The binder, an antibody Fv, covers a surface made mostly of beta strands on the histone-like protein from Bundooravirus. Exposed backbone and small hydrophobic side chains lie there among charged ones, with a helix at the rim.

Target sequence: MAKYITRQITQTKVEAHIVKMNEDGTMIAEPIEPIVLEGNVSADKAQQKLNQLRKGDSPATVSKVEPTTDYYRMETTKFAELGEKIEAPEKTEQAV

Starting design: VH: DVQLQESGPSLVKPSQTLSLTCSVTGDSITNQYWSWIRKFPGNRLEYMGFVTISGGTYYNPSLKSRISITRDTSKNQYYLDLNSVTTEDTATYYCANFLGDYWGQGTLVTVSA VL: DIVLTQSPATLSVTPGNSVSLSCRASQSVKDTLHWYQQKSHESPRLLIKYASTLASGIPSRFSGSGSGTDFTLSINSVETEDFGMYFCQQLLILPFTFGGGTKLEIK

Structures and outcomes here are all computed rather than measured, and each effect reflects how a prediction model rates the interface. Numbering runs sequentially along each chain. Binder residues are marked VH or VL, and unmarked ones belong to the target.

At the start, VH Asn31 and VH Tyr33 form backbone hydrogen bonds with Val65 and Ser63, while VL Leu92 and VL Leu94 do the same with Ala29 and Met27.

## Variant 1: Both flanks of the site

The replacements are VH T30I + VH I53D + VL K30N + VL I93K. VH Thr30 grazes Ala43, and VH Ile53 nestles against Ala43, Val62 and Ser63. VL Lys30 forms a salt bridge with Glu30, and VL Ile93 brushes Met27 and Ile28.

Engineered into the starting design, the set is predicted to loosen binding greatly. No reliable pose emerges. Putting a charge in an isoleucine's place and removing a salt bridge are both plausible costs.

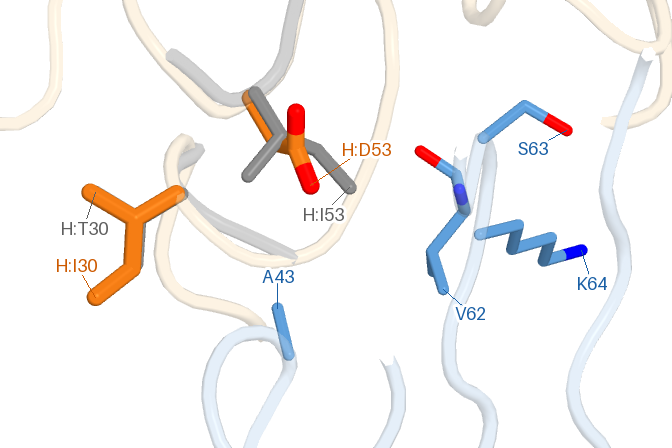
VH I53D + VH T30I overlaid on the earlier pose near Ala43, Val62 and Ser63, with old side chains gray, new ones orange and target residues blue. Dashes in these pictures mark polar contacts in a single prediction; the text goes by what most predictions agree on, which may be fewer bonds.

## Variant 2: A pair of arginines

VH I53R + VH D101L + VL Y50R changes the same isoleucine, along with VH Asp101, which pairs with Lys64, and VL Tyr50, which rests on Pro31.

Carrying these, the binder is expected to be far weaker than the starting design. The model cannot place it with confidence, perhaps because arginine substitutes poorly for nonpolar packing.

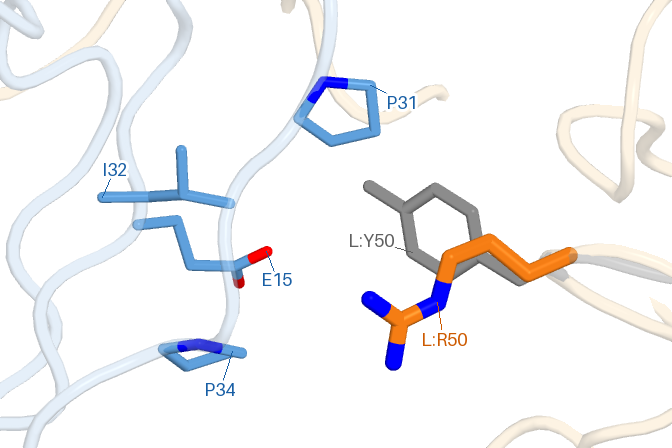
VL Y50R overlaid on the earlier pose near Glu15 and Pro31.

## Variant 3: Aromatics in the CDR3 loops

Next is VH N97Y + VL K30S + VL Y50M + VL L92W. VH Asn97 just reaches Lys64, VL Lys30 and VL Tyr50 meet Glu30 and Pro31, and VL Leu92 lies against Ile28 and Glu30.

The computed call is much worse, so the starting design stays. With the pose uncertain, crowding by the new rings and loss of the Glu30 salt bridge are only candidate explanations.

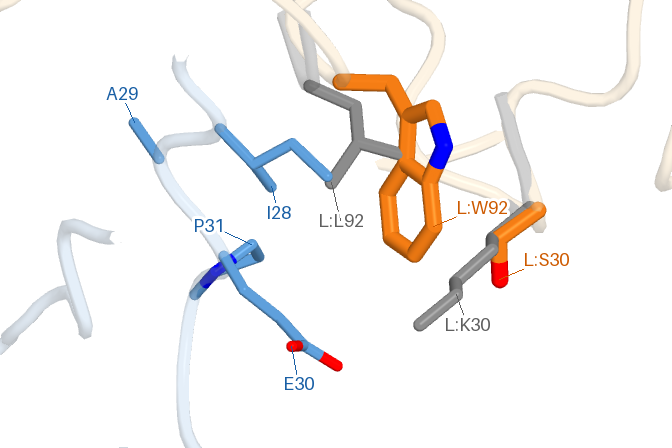
VL L92W + VL K30S overlaid on the earlier pose beside Ile28 to Pro31.

## Variant 4: Tryptophan, glycine and histidine

In VH Y33W + VH S54G + VL L92H, the outgoing tyrosine touches Ser63, the serine has no lasting contact, and the leucine spans Ile28 to Glu30.

These replacements leave a stronger predicted binder, which becomes the current lead. VH Trp33 keeps the Ser63 backbone bond, adds a hydrogen bond to the Val62 backbone, and spreads over His17, Val19, Thr61, Val62 and Ser63. VL His92 retains Ile28 and the Ala29 bond but gives up packing against Glu30, and VH Leu99 leaves Glu15. The broad indole plausibly helps by covering neighboring strands, though its share is not isolated.

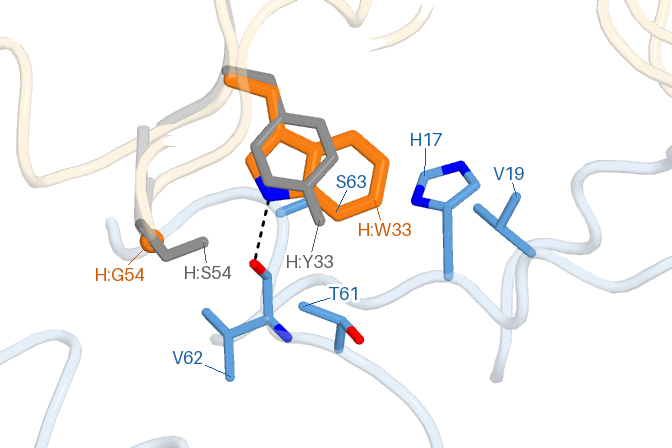
VH Y33W + VH S54G with His17, Val19 and Thr61 to Ser63.

## Variant 5: Lysine to arginine

VH D27G + VL K30R + VL F96I alters an aspartate with no stable target partner, the lysine paired with Glu30, and the phenylalanine resting on Ala29.

The modelled complex is likely looser than with the current lead. VL Arg30 preserves the salt bridge, but VL Ile96 loses Ala29, suggesting that the ring's reach matters.

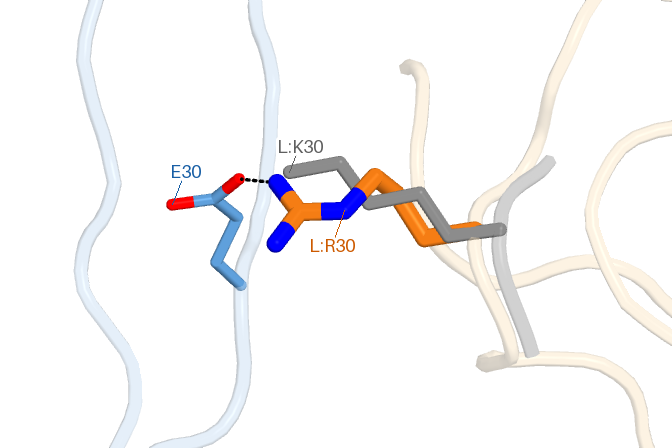
VL K30R with Glu30.

## Variant 6: Serine and aspartate

This variant is VH D27G + VH I53S + VL L94D + VL F96L. VH Asp27 has no regular contact, whereas VH Ile53 sits by Ala43 and Val62, VL Leu94 on Met27, and VL Phe96 on Ala29.

Built into the current lead, the changes sharply loosen predicted binding. There is no trustworthy pose to inspect, but making hydrophobic contact residues polar probably sacrifices packing.

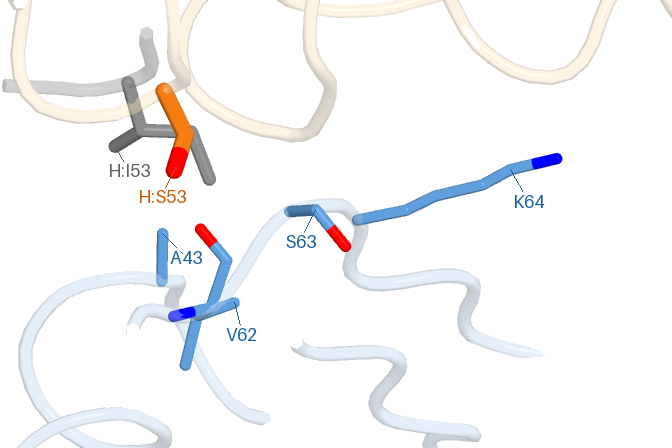
VH I53S overlaid on the earlier pose near Ala43, Val62 and Ser63.

## Variant 7: Alanines in the CDR1 loops

VH W33A + VH T52N + VL T32A + VL H92L removes the wide-reaching indole and the histidine on Ile28. VH Thr52 has no consistent contact, and VL Thr32 only skims Pro31 in the current lead.

With these replacements, the binder is predicted to be about the same, and the current lead is kept. VH Ala33 holds only the Ser63 backbone bond. However, VH Asn52 meets Thr61, VL Leu92 meets Glu30, VH Asn31 bonds to the Ala43 backbone, and VH Phe98 and VH Leu99 gain Ser63 and Glu15. These scattered gains may offset the missing ring.

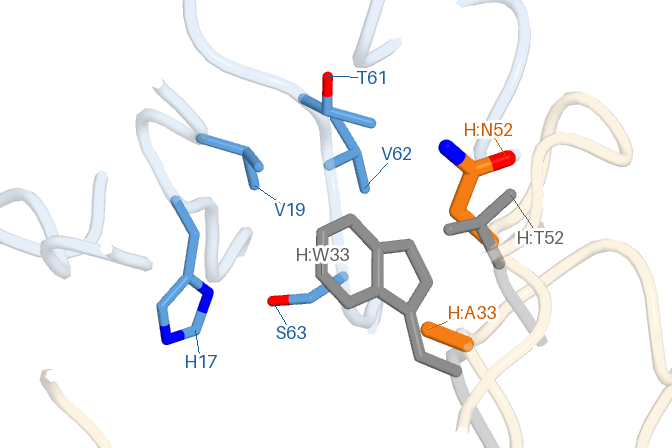
VH W33A + VH T52N with His17, Val19 and Thr61 to Ser63.

## Variant 8: Tyrosine, valine and proline

VH N31Y + VH I53V + VL L91P replaces the asparagine on Val65, the isoleucine on Ala43, Val62 and Ser63, and a leucine grazing Ala29.

The prediction comes out far worse. The pose shifts, and although VH Tyr31 holds Val65, VH Val53 keeps only Ala43. The shorter side chain may underfill its site, and proline may distort CDR-L3.

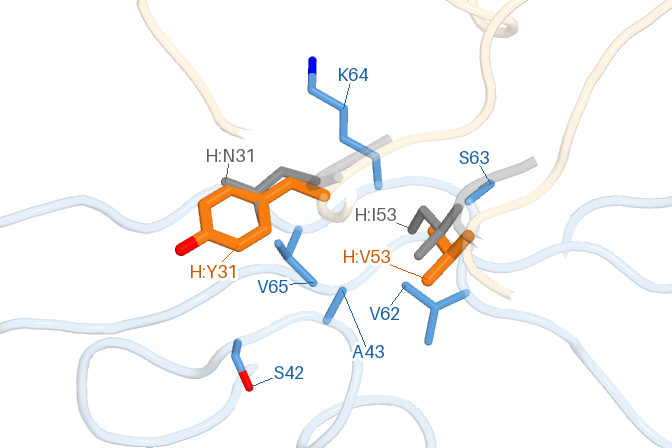
VH N31Y + VH I53V with Ala43 and Val62 to Val65.

## Variant 9: Aspartate in CDR-H3

In VH N97L + VH L99D + VL Y50N + VL F96L, the old asparagine brushes Lys64 and the old leucine leans on it. The VL rings cover Pro31 and Ala29.

The set leaves the binder weaker in the model. VH Asp99 forms a salt bridge with Lys64 but sits near the like-charged Glu15. The other new residues make no lasting contact, and VH Trp33 loses its packing against Val62. Repulsion and lost packing probably outweigh the new ion pair.

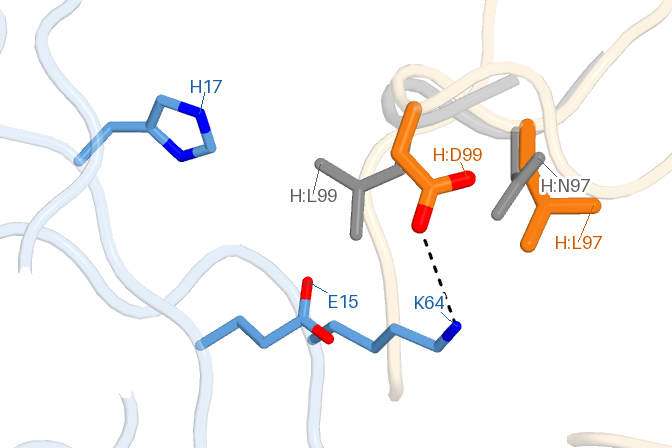
VH L99D + VH N97L with Glu15, His17 and Lys64.

## Variant 10: Across the VL loops

VL T32L + VL T53S + VL L91R + VL I93L changes lightly engaged positions. VL Thr32 skims Pro31, VL Leu91 grazes Ala29, VL Ile93 brushes Met27 and Ile28, and VL Thr53 has no regular partner.

The complex is predicted to be tighter, and this variant becomes the current lead. VL Leu32 presses against Glu30 and Pro31, VL Leu93 reaches Thr26, and VL Leu94 adds Ile28 and Ala29. VL Arg91 and VL Ser53 engage no more than their predecessors. VL His92 trades its Ile28 and Ala29 contacts for a hydrogen bond to Glu30, and VH Asp101 loses its salt bridge. Broader nonpolar packing seems to more than cover the losses.

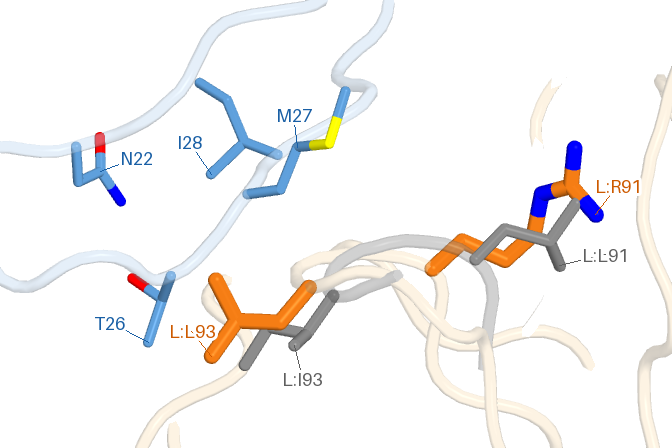
VL I93L + VL L91R with Asn22 and Thr26 to Ile28.

## Variant 11: Rings in CDR-L3

Here the replacements are VL A55L + VL H92L + VL L94F + VL F96Y. VL Ala55 lacks a steady partner, VL His92 bonds to Glu30, VL Leu94 covers Met27 to Ala29, and VL Phe96 touches Ala29.

Introduced into the current lead, they loosen computed binding. VL Leu92 rests on Glu30 and VH Phe50 gains Met27, but VL Phe94 keeps only Met27 and VL Tyr96 makes just glancing contact. VH Trp33 loses His17 and Val19, and VH Leu99 loses Lys64, so the added bulk may disturb the fit of both chains.

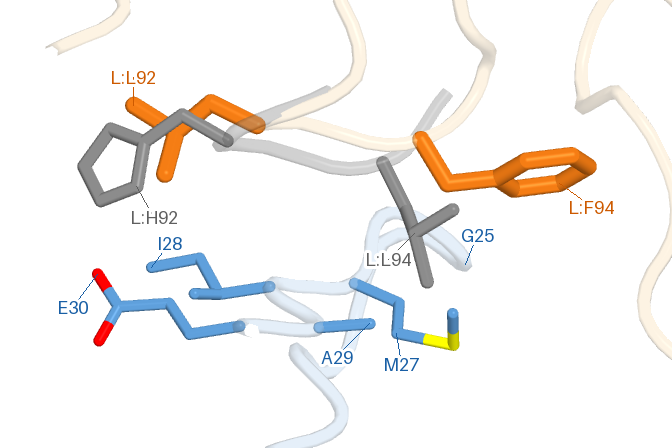
VL L94F + VL H92L with Met27 to Glu30.

## Variant 12: Lysine in CDR-H3

VH W33I + VH L99K + VL K30Y exchanges the strand-spanning tryptophan, the leucine now touching both Glu15 and Lys64, and the lysine paired with Glu30.

Carrying these, the binder is expected to be much weaker than the current lead. VH Ile33 contacts only Ser63, and VL Tyr30 lets go of Glu30. VH Lys99 mirrors the earlier aspartate, pairing with Glu15 while approaching Lys64. Either charge at this position apparently meets a repelling neighbor.

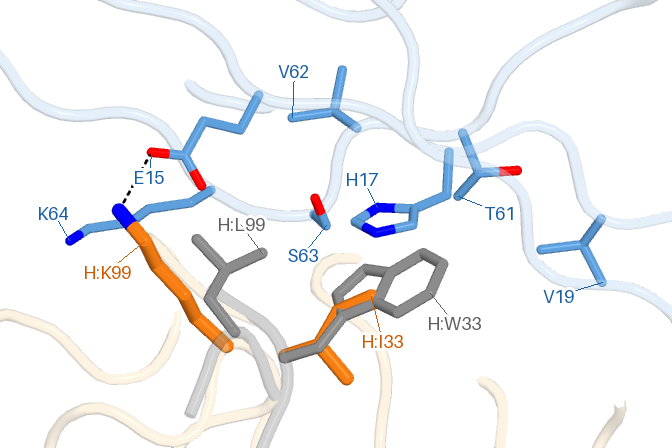
VH W33I + VH L99K with Glu15, His17, Ser63 and Lys64.

## Variant 13: Close chemical relatives

VH W33Y + VH F98Y + VH D101E + VL L94I changes the tryptophan across the strands, the phenylalanine on His17, the aspartate now grazing Lys64, and the leucine along Met27 to Ala29.

The model's call is far worse. VH Tyr98 hydrogen-bonds to His17, VH Glu101 pairs with Lys64, and VL His92 regains Ile28 and Ala29. Yet VH Tyr33 misses Val19 and Thr61, VL Ile94 keeps only Met27, and VH Leu99 and VL Leu32 lose Lys64 and Glu30. Thinner packing may contribute, but the contacts do not fully explain so large a drop.

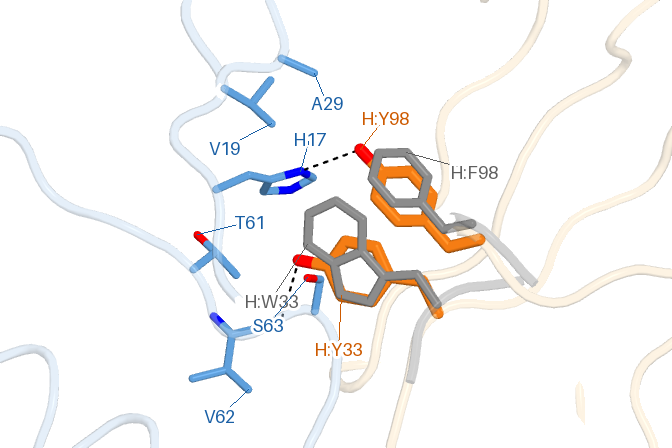
VH W33Y + VH F98Y with His17, Val19 and Thr61 to Ser63.

## Variant 14: Arginine in CDR-H2

In VH I53R + VH F98Y + VL L93Y + VL L94V, the outgoing isoleucine touches Ala43, Val62 and Ser63, the phenylalanine touches His17, and the leucines cover Thr26 to Ala29.

The result is a far weaker predicted binder. In a shifted pose, VH Arg53 meets Gln47 and Asn51, while VH Asn31 and VH Gln32 release Val65 and Lys64. VH Tyr98 bonds to His17, VL Tyr93 lies on Ile28, and VL Val94 keeps only Met27. Arginine may be too long and polar for the isoleucine's site.

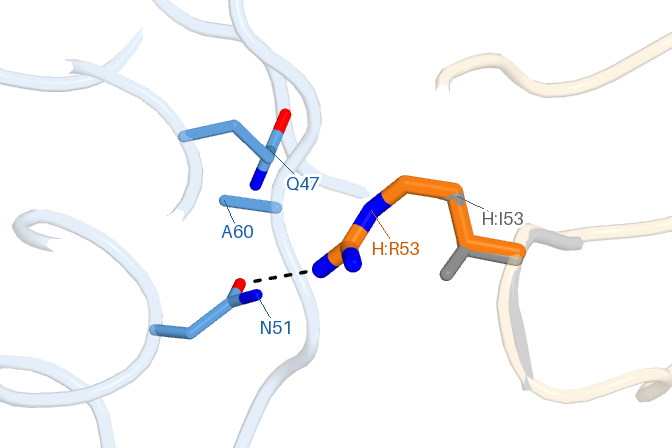
VH I53R near Gln47, Asn51 and Ala60, with the old binder overlaid on the new pose.

## Variant 15: Redistributing the rings

VH F98H + VH Y102T + VL Y50M + VL L94F replaces rings that touch His17, skim Lys64 and cover Pro31, respectively, plus the leucine along Met27 to Ala29.

The computed complex is likely looser than with the current lead. VL Met50 keeps Pro31, but VH His98 hardly reaches His17, VH Thr102 has no stable contact, and VL Phe94 again holds only Met27. VH Trp33 loses Val19, VH Leu99 loses Lys64, and VL Phe96 loses Ala29. The resemblance to variant 11 suggests that VL Phe94 fits poorly.

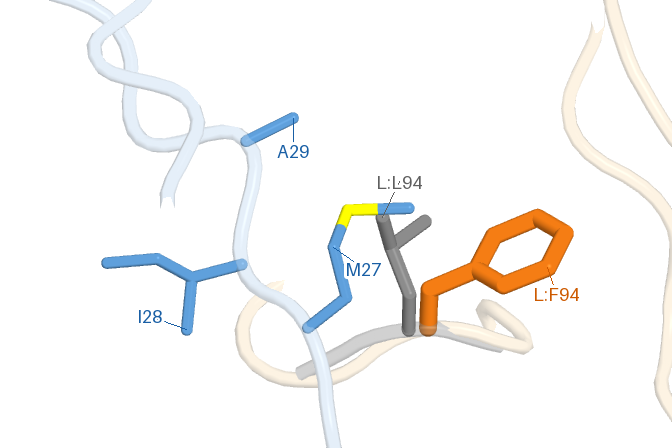
VL L94F with Met27, Ile28 and Ala29.

## What this target wants

The best design is variant 10, predicted to bind far better than the start. It combines VH Y33W + VH S54G + VL L92H with VL T32L + VL T53S + VL L91R + VL I93L.

Final design: VH: DVQLQESGPSLVKPSQTLSLTCSVTGDSITNQWWSWIRKFPGNRLEYMGFVTIGGGTYYNPSLKSRISITRDTSKNQYYLDLNSVTTEDTATYYCANFLGDYWGQGTLVTVSA VL: DIVLTQSPATLSVTPGNSVSLSCRASQSVKDLLHWYQQKSHESPRLLIKYASSLASGIPSRFSGSGSGTDFTLSINSVETEDFGMYFCQQRHLLPFTFGGGTKLEIK

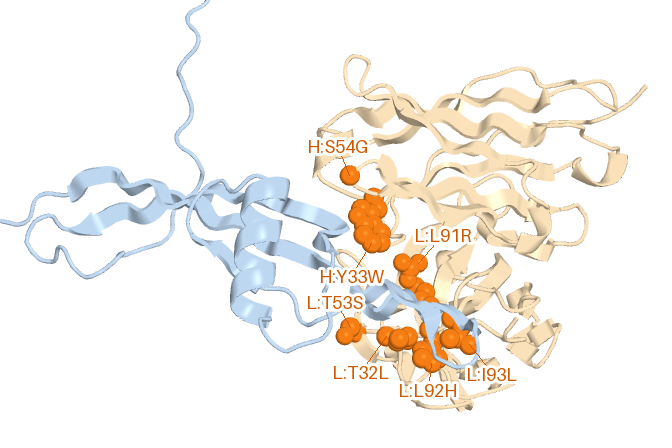
The whole final complex, with the target pale blue, the binder pale orange and side chains that differ from the start as orange spheres.

The predictions favor backbone hydrogen bonds surrounded by closely fitted nonpolar side chains. VH Asn31, VH Trp33 and VL Leu94 supply those bonds to Val65, Ser63 and Met27. Because replacements always come in groups, individual preferences remain inferences.

On one side, the favored residues are VH Ile53 against Ala43 and Val62, VH Phe98 on His17, and an uncharged VH Leu99 between Glu15 and Lys64. VH Trp33 gives broad coverage, although alanine is tolerated alongside other changes. On the other side, VL Leu32, VL Leu93 and VL Leu94 line the stretch from Thr26 to Pro31, the rings of VL Tyr50 and VL Phe96 cover Pro31 and Ala29, and VL Lys30 and VL His92 give Glu30 polar partners.

The predictions argue against shorter or charged residues at VH 53, either charge at VH 99, smaller residues at VL 96, and aromatic, beta-branched or acidic ones at VL 94. They also discourage trading established packing for an extra salt bridge.